# An antibody Fv against a DUF6941 family protein from Micrococcus luteus

Target sequence: MENSSPQEPVLDYAFLAEYARVEGNSLTAVGASFTLLEVPSLPLSTTIYVAGRFRAPEHGDPFAVTVTAGKADDEAAISMSATFDPKTAMHPYRDRVGITFAVGLPVQLATTGLKQISILIDDQPARDLYFEVMGPDAAAE

Starting Fv, numbered sequentially along each chain: VH: EVHLLESGGNLVQPGGSLRLSCAASGFNIDDSYMSWVRQAPGKGLEWVSGVSGGDKYKDYADAVKGRFTITRDNSKNTLYLQMNSLRAEDTAIYYCAKIEKDFGDQPTMSWGQGTLVTVSS VL: DIQMTQSPSSLSASVGDRVTITCQASQDVYFQLAWYQQKPGKAPELRIYDADRLDTGVPSRFSGSGSGTDFTFTISSLQPEDIATYYCQQLRQIPYTFGPGTKVDIK

Predicted complex (target, then binder):
């Protein structure tokens, strides 16, 4: 739910991808918007991408973003953080800017089942994304 | 500026032990995936081991599992490789490596200069 | 594990020649492929990352292309200082495996 003041940064959209990178002001993504990951074996150390766009006031203050794979009580939880400055964005639109992003999260998938990735803006929850991991024998289910 | 300096390479007999060190500067070692990569004389590069930021998981090549242990000391900003039960085939230059992972860019690997381990009778 | 191969294993060329090296991965690594230059007695140095992006300060005669499983590294005009062994490496999944290397010499 995008319910913020007009002067606050928001997450416009986000999705999971098997690979993503930013090219200028656009995204190249492969396996975008997946909700199911079939893996050849477990455990598996790999990279999962979160890609999307932030929107912020054109001359707004810098804001912090954190992307976390796993839950807070999970020993394998991984976080990556960055600060974005709307004043450096290249393409204003209607007094706001869009900041395209792609972040690769290094994860170790140890078990099958539902996994969670969380996106926070200035330490406030913006989005939870989910995917299911299926191993070599998961076809029986 | 990222800088990695390996030390502790030496001549050791088969079955012996050795501890390699990698002093890091320009970044906090606890925030990065750190690795060891080796190169036997006249051979190619072989990934050996890695450890995630925050020590959440450790990974080992099959050839060294059970014999090598990767650790770090955050107070000294130093990565270690404890090598036990050394064999002649472990003879190599050992490089310390950092996976560079900036938010919004793609991963790369930064390397130290390496330290030579020789396992010989 | 993802196996990496390279072709050729070695080559000799004249100064000014175009040099092309290929790398193949046993499974899809998307664009997550790096190329390194290693001169004798030195550590490997990054030249190309994410298949086609030049590392900072790398001369423009170096380039990379490809995605998925098939990748190419090109030196558009070989220079004497380019004598080295070149390795590809996938960074898709651990273990981050390397190709066997291509030795480049000047005739």
């Amino acid at each position: 739910m995008e319910n913020s003041s007009p002067q606050e940064p928001v997450l416009d959209y986000a999705f999971l991808a098997e690979y993503a990178r930013v090219e200028g002001n656009s995204l190249t993504a492969v396996g975008a918007s997946f909700t199911l990951l079939e893996v050849p074996s477990l455990p598996l150390s790999t990279t999962i991408y979160v890609a999307g766009r932030f929107r912020a006031p054109e001359h707004g203050d810098p804001f912090a973003v954190t992307v976390t794979a796993g839950k807070a009580d999970d020993e394998a939880a991984i976080s990556m953080s960055a600060t974005f400055d709307p004043k450096t964005a290249m393409h204003p639109y209607r007094d706001r800017v869009g900041i395209t992003f792609a972040v690769g999260l290094p994860v170790q998938l140890a078990t099958t089942g539902l996994k969670q990735i969380s996106i926070l803006i200035d330490d406030q929850p913006a989005r939870d994304l989910y995917f299911e991991v299926m191993g070599p024998d998961a076809a029986a289910e | 500026e990222v800088h990695l300096l390996e030390s502790g390479g030496n001549l050791v007999q088969p079955g012996g032990s050795l501890r390699l060190s990698c002093a890091a500067s320009g970044f906090n070692i606890d925030d990065s995936y750190m690795s060891w990569v080796r190169q036997a004389p006249g051979k190619g590069l072989e990934w050996v081991s890695g450890v995630s930021g925050g020590d959440k998981y450790k990974d080992y090549a099959d050839a060294v599992k059970g014999r090598f242990t990767i650790t770090r000391d955050n107070s000294k900003n130093t990565l270690y490789l404890q090598m036990n039960s050394l064999r002649a085939e472990d003879t190599a230059i050992y490089y310390c490596a950092k996976i560079e992972k900036d938010f919004g860019d793609q991963p790369t690997m930064s390397w130290g200069q390496g330290t030579l381990v020789t396992v010989s009778s | 594990d993802i196996q990496m191969t390279q072709s050729p294993s070695s080559l000799s060329a004249s100064v000014g020649d175009r040099v092309t090296i290929t790398c193949q991965a046993s499974q899809d690594v998307y664009f997550q492929l790096a190329w390194y230059q290693q001169k004798p007695g030195k550590a490997p140095e990054l030249r190309i990352y994410d298949a086609d992006r030049l590392d900072t300060g790398v001369p423009s005669r170096f380039s990379g292309s490809g995605s998925g499983t098939d990748f190419t590294f090109t030196i558009s005009s070989l220079q004497p200082e380019d004598i080295a062994t070149y390795y590809c490496q996938q960074l898709r999944q651990i273990p981050y495996t390397f190709g066997p290397g291509t030795k480049v010499d000047i005739k």

All structures and binding outcomes described here come from computational prediction, not measurement.

## CDR-H3 and CDR-H2

The first round makes heavy-chain Gly104Glu in CDR-H3, where the glycine forms a backbone hydrogen bond with target Ala102. In the computational screen, binding is predicted to stay about level with the reference, the best design so far, which remains the starting Fv. Glutamate bonds to the same backbone and packs on target Phe84 and Phe101, but heavy-chain Lys101 leaves target Pro106, perhaps offsetting the gain.

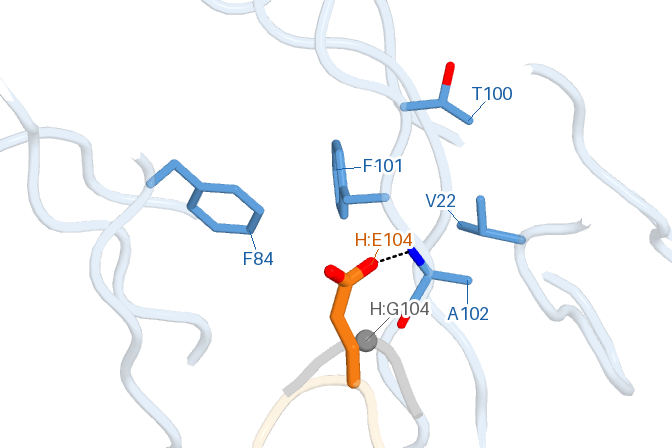
Heavy-chain Gly104Glu, with the old side chain gray, the new one orange, and target residues including Phe84, Phe101 and Ala102 blue. Dashes in these pictures mark polar contacts in a single prediction; some don't hold up in repeat predictions, and the text doesn't count them.

Heavy-chain Asp105Ser changes the next residue, which has no steady target contact. The substitution reduces predicted affinity and is dropped. Serine only grazes target Ala102, and heavy-chain Gln106 stops packing on target Tyr49, so any cost is probably indirect.

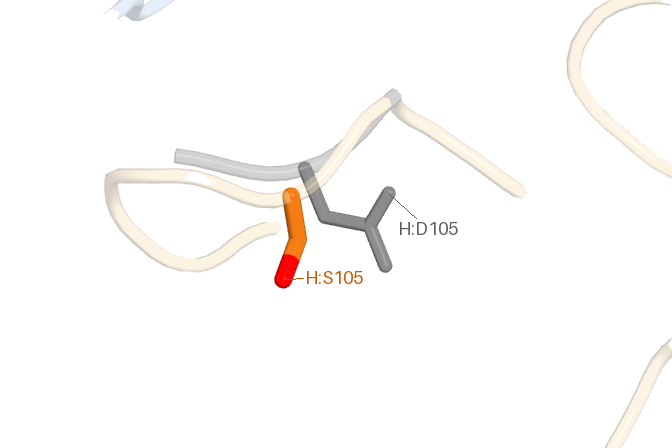
Heavy-chain Asp105Ser, with no target residue near enough to be drawn.

In CDR-H2, heavy-chain Lys56Met replaces a lysine that hydrogen-bonds to the backbone of target Ala77. The variant is predicted to bind more loosely than the reference. Methionine rests against target Ala76 and Ile78, apparently a poor trade for that polar contact.

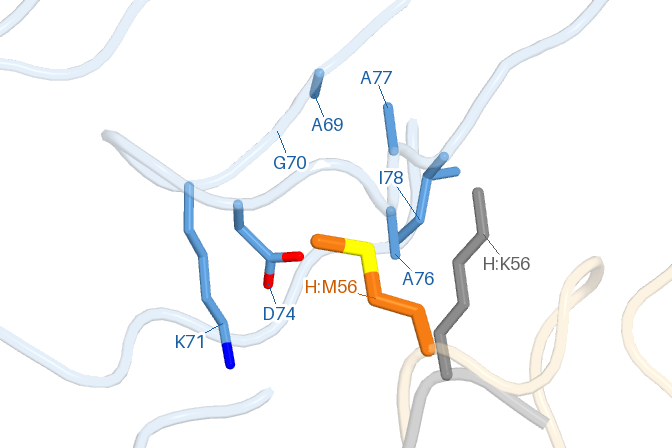
Heavy-chain Lys56Met beside target Ala76, Ala77 and Ile78.

## The surface around target Glu18, Arg21 and Tyr49

Light-chain Asp52Gly removes a CDR-L2 salt bridge with target Arg21. With this edit, computed binding comes out weaker. Glycine makes no lasting contact, and light-chain Asp50 loses its backbone hydrogen bond to Arg21, suggesting that the two aspartates hold the arginine together.

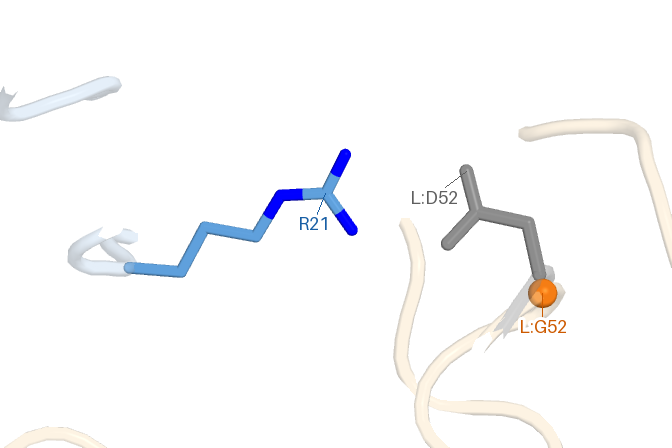
Light-chain Asp52Gly beside target Arg21.

Heavy-chain Pro107Ile alters a CDR-H3 residue that only brushes target Tyr49. In short, the prediction is far worse binding. Isoleucine finds no steady partner, and heavy-chain Gln106 loses its packing on target Tyr19 and its hydrogen bonds to Ala20 and Tyr49. The rigid proline probably positions its neighbour.

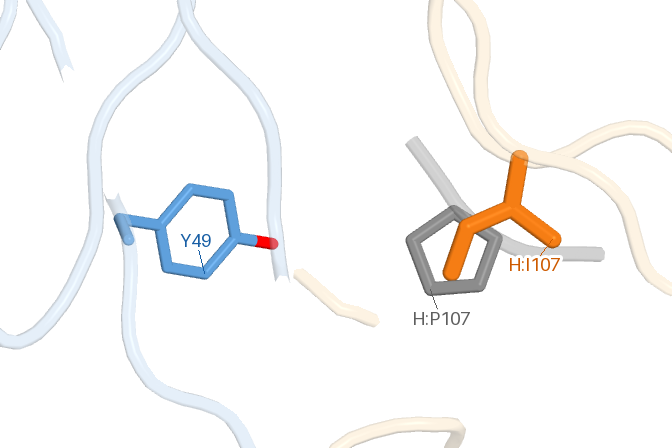
Heavy-chain Pro107Ile beside target Tyr49.

In CDR-L3, light-chain Arg92Asn shortens a side chain that hydrogen-bonds to the backbone of target Glu18. The screen predicts much weaker binding. The complex cannot be modelled reliably, so the new contacts are unknown, although asparagine may simply lack the reach.

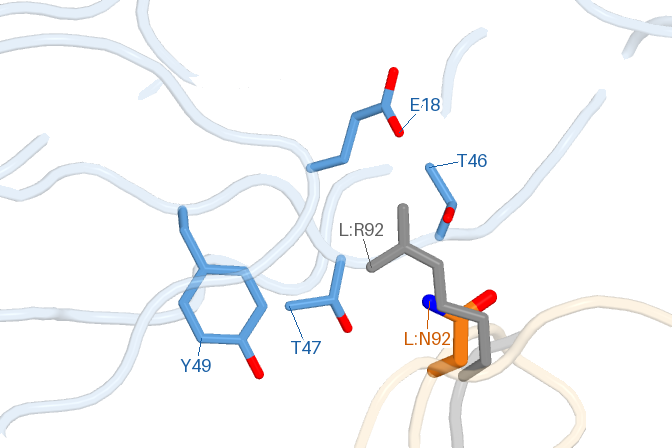
Light-chain Arg92Asn near target Glu18, Thr46, Thr47 and Tyr49.

## CDR-H2 and the light-chain loops

Heavy-chain Tyr57Met replaces a CDR-H2 ring lying against target Gln108. The substitution is roughly neutral for predicted affinity, and the reference stands. Methionine keeps that contact and adds target Ile78, so an aromatic ring seems dispensable here.

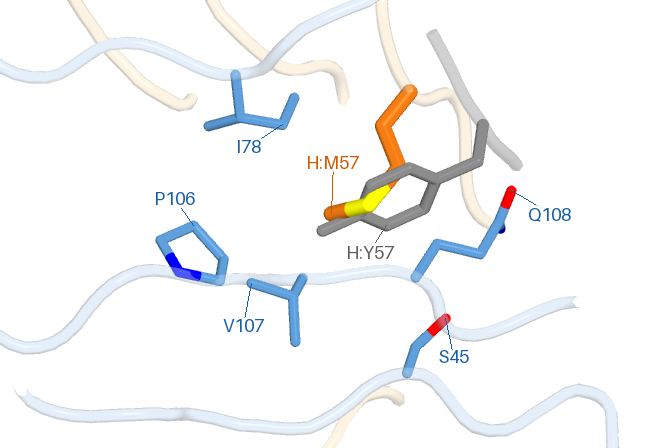
Heavy-chain Tyr57Met near target Ile78, Pro106, Val107 and Gln108.

The next round combines light-chain Phe31Val + Ile94Leu. Phe31, in CDR-L1, packs on target Tyr19 and Arg21, while Ile94, in CDR-L3, packs on target Ser45 and shares a backbone hydrogen bond with it. The pair is predicted to bind far more loosely, and no dependable pose emerges. Losing the ring is a plausible cause, but the edits cannot be separated.

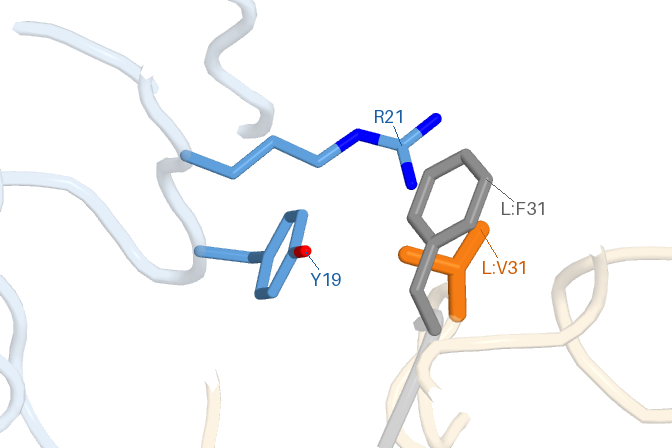
Light-chain Phe31Val beside target Tyr19 and Arg21.

Heavy-chain Asp105Thr + light-chain Ile94Val revisits the aspartate without a steady partner and the isoleucine on target Ser45. With both, computed binding comes out about equal to the reference, and neither is kept. Valine preserves the packing and backbone bond, while threonine skims target Ala102. The contacts do not explain why this pair fares better than Asp105Ser.

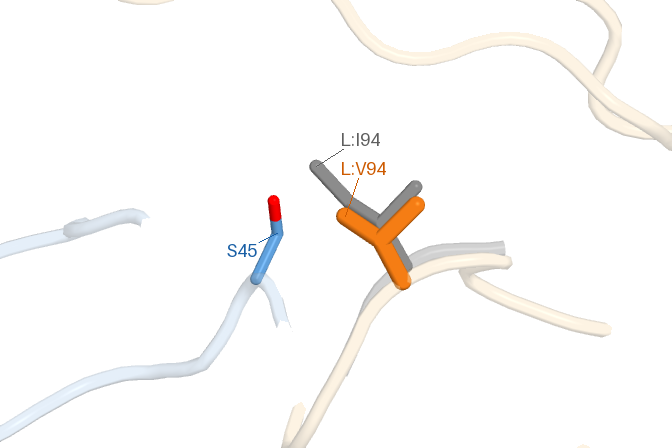
Light-chain Ile94Val beside target Ser45.

## CDR-H3 and its neighbours

Heavy-chain Gln106Ile changes a residue that packs on target Tyr19 and Tyr49 and hydrogen-bonds to Tyr49 and the Ala20 backbone. The forecast, briefly, is much worse binding. No trustworthy pose results, but the isoleucine side chain cannot form hydrogen bonds, which likely matters.

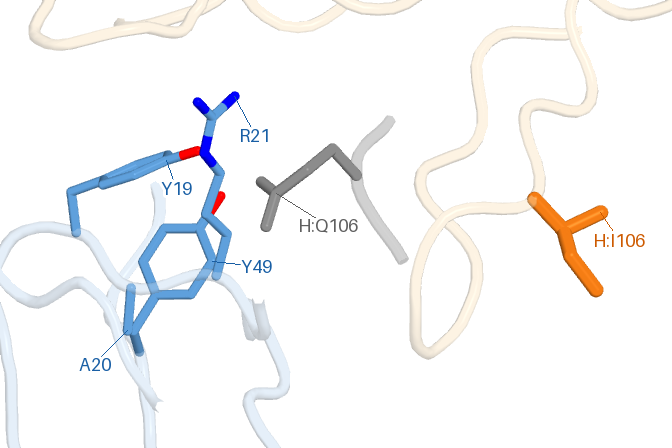
Heavy-chain Gln106Ile, laid onto the earlier design's pose, near target Tyr19, Ala20, Arg21 and Tyr49.

Heavy-chain Lys101Ile replaces a lysine lying against target Met80 and Pro106. In the screen, it is predicted to strengthen binding, and the variant becomes the reference. Isoleucine keeps both contacts, and backbone hydrogen bonds appear from heavy-chain Phe103 to target Ala102 and from light-chain Leu91 and Arg92 to target Thr47. An uncharged side chain probably suits this nonpolar patch better.

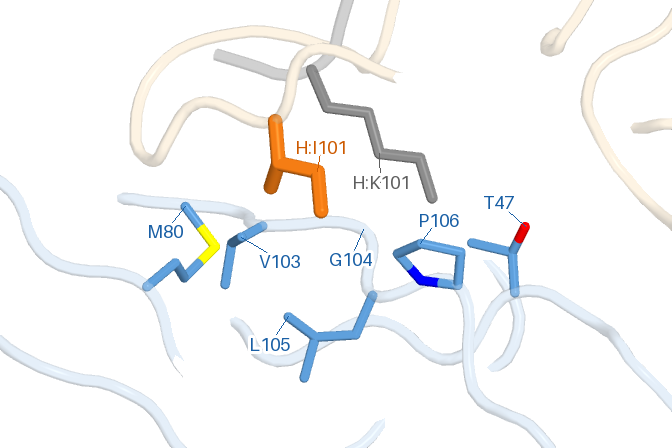
Heavy-chain Lys101Ile near target Met80, Val103 and Pro106.

Heavy-chain Asp102Glu + light-chain Tyr30Asp follows. Asp102 lightly touches target Met80, Ala102 and Val103, whereas Tyr30 hydrogen-bonds to target Glu18 and packs on Glu18, Tyr19 and Val30. Together the substitutions sharply reduce predicted affinity and are discarded. Glu102 has no steady contact, Asp30 retains only Tyr19, and heavy-chain Phe103 and light-chain Ile94 lose their backbone bonds. An acid near target Glu18 may be repelled, though neither edit is tested alone.

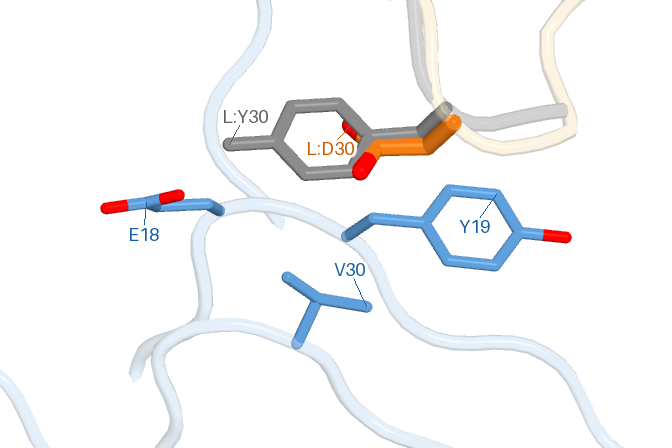
Light-chain Tyr30Asp near target Glu18, Tyr19 and Val30.

## CDR-H2 and the target strands

Heavy-chain Gly53Glu adds a side chain where glycine scarcely reaches target Ala77. This variant is predicted to bind more tightly and becomes the reference, retaining Ile101. Glutamate packs on target Ile78 and hydrogen-bonds to the Ser79 backbone, apparently bridging a gap to that strand.

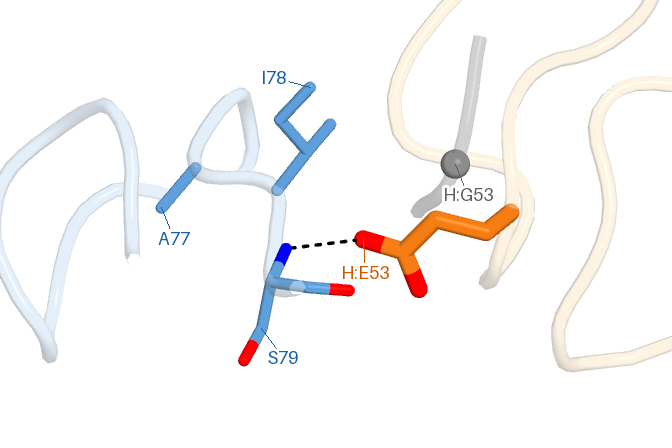
Heavy-chain Gly53Glu beside target Ala77, Ile78 and Ser79.

The next edits are heavy-chain Tyr57Gln + Gly104Glu. Tyr57 now packs on target Ile78, Val107 and Gln108 and bonds to the Pro106 backbone, while Gly104 grazes target Val22 and Ala102. With this pair, computed binding comes out stronger, and both join the reference. Gln57 hydrogen-bonds to the backbone at Pro106 and Gln108, and Glu104 packs on target Phe84 and Ile99. Gly104Glu alone is about neutral in the starting Fv, but the background has changed, so neither edit can claim the gain.

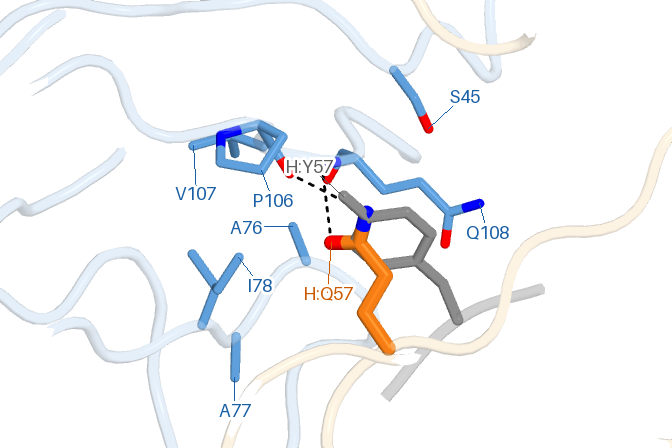
Heavy-chain Tyr57Gln near target Ile78, Pro106, Val107 and Gln108.

## The CDR-H3 tip

Heavy-chain Phe103Val shrinks a ring that packs on target Val67, Met80, Ser81, Ala82, Phe84, Phe101 and Val103. Put briefly, worse binding is expected. Valine keeps the backbone bond to target Ala102 but packs only on Ala82, Phe84 and Val103, probably leaving this hydrophobic site underfilled.

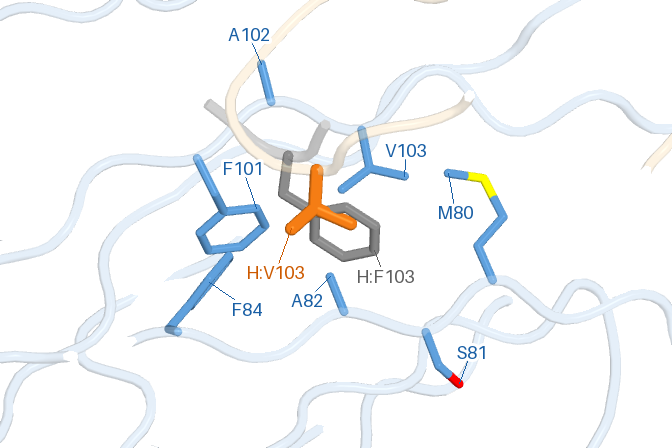
Heavy-chain Phe103Val near target Met80, Ala82, Phe84, Phe101 and Val103.

Heavy-chain Gln106Leu returns to the glutamine, which now packs on target Arg21 and still bonds to Ala20 and Tyr49. The screen predicts greatly weakened binding. Leucine packs on target Tyr19 and Tyr49 without either hydrogen bond, and heavy-chain Glu104 loses its packing. As with isoleucine, a nonpolar side chain seems unable to replace the amide.

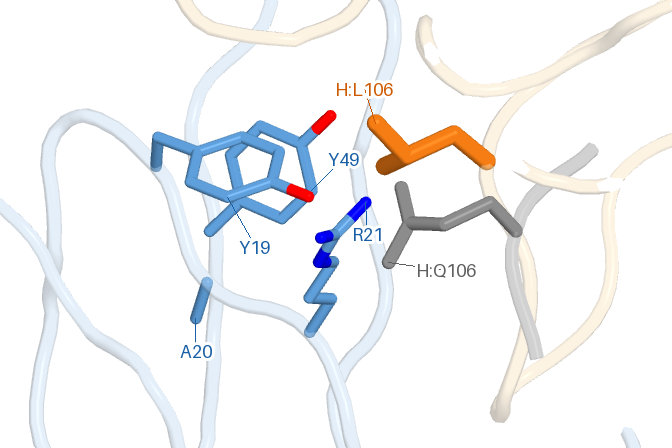
Heavy-chain Gln106Leu near target Tyr19, Ala20, Arg21 and Tyr49.

Heavy-chain Phe103Leu places another aliphatic residue in the ring's site between target Met80 and Phe84. The substitution lowers predicted affinity and is not kept. Leucine reaches target Val65 and retains Met80, but misses Val67, Ser81 and Phe101. Like valine, it appears to fill the site less well than phenylalanine.

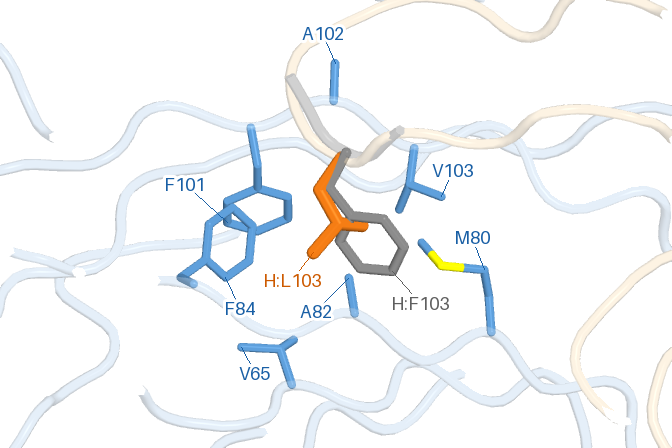
Heavy-chain Phe103Leu near target Val65, Met80, Phe84 and Phe101.

## What the target favors

The best design carries heavy-chain Gly53Glu + Tyr57Gln + Lys101Ile + Gly104Glu with an unchanged light chain. It is predicted to bind far better than the starting Fv, through a confidently modelled interface.

Final Fv: VH: EVHLLESGGNLVQPGGSLRLSCAASGFNIDDSYMSWVRQAPGKGLEWVSGVSEGDKQKDYADAVKGRFTITRDNSKNTLYLQMNSLRAEDTAIYYCAKIEIDFEDQPTMSWGQGTLVTVSS VL: DIQMTQSPSSLSASVGDRVTITCQASQDVYFQLAWYQQKPGKAPELRIYDADRLDTGVPSRFSGSGSGTDFTFTISSLQPEDIATYYCQQLRQIPYTFGPGTKVDIK

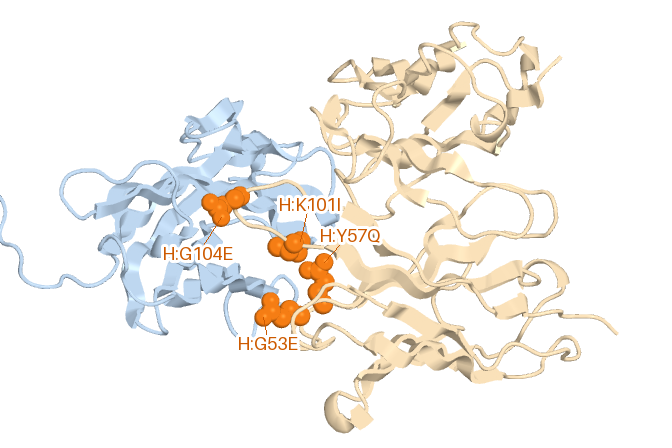
The final complex, with the target pale blue, the binder pale orange, and side chains that differ from the start as orange spheres.

The predictions favor a large aromatic at heavy-chain 103 and a nonpolar side chain at 101 for the hydrophobic strands around target Met80. Heavy-chain 106 calls for glutamine's hydrogen bonds to target Ala20 and Tyr49, supported by proline at 107. In CDR-H2, polar side chains that reach target backbone are favored: Glu53, which in the final model bonds to Met80, and Gln57, whose benefit is seen only together with Glu104.

On the light chain, the models favor acids at 50 and 52 against target Arg21, and arginine at 92 reaching the backbone of target Glu18 and Thr47. The rings at 30 and 31 around target Tyr19 look worth keeping, although each is changed only within a pair. The predictions disfavor shrinking these contact residues, trading hydrogen bonds for nonpolar bulk, and replacing the CDR-H3 proline, however little of the target it touches.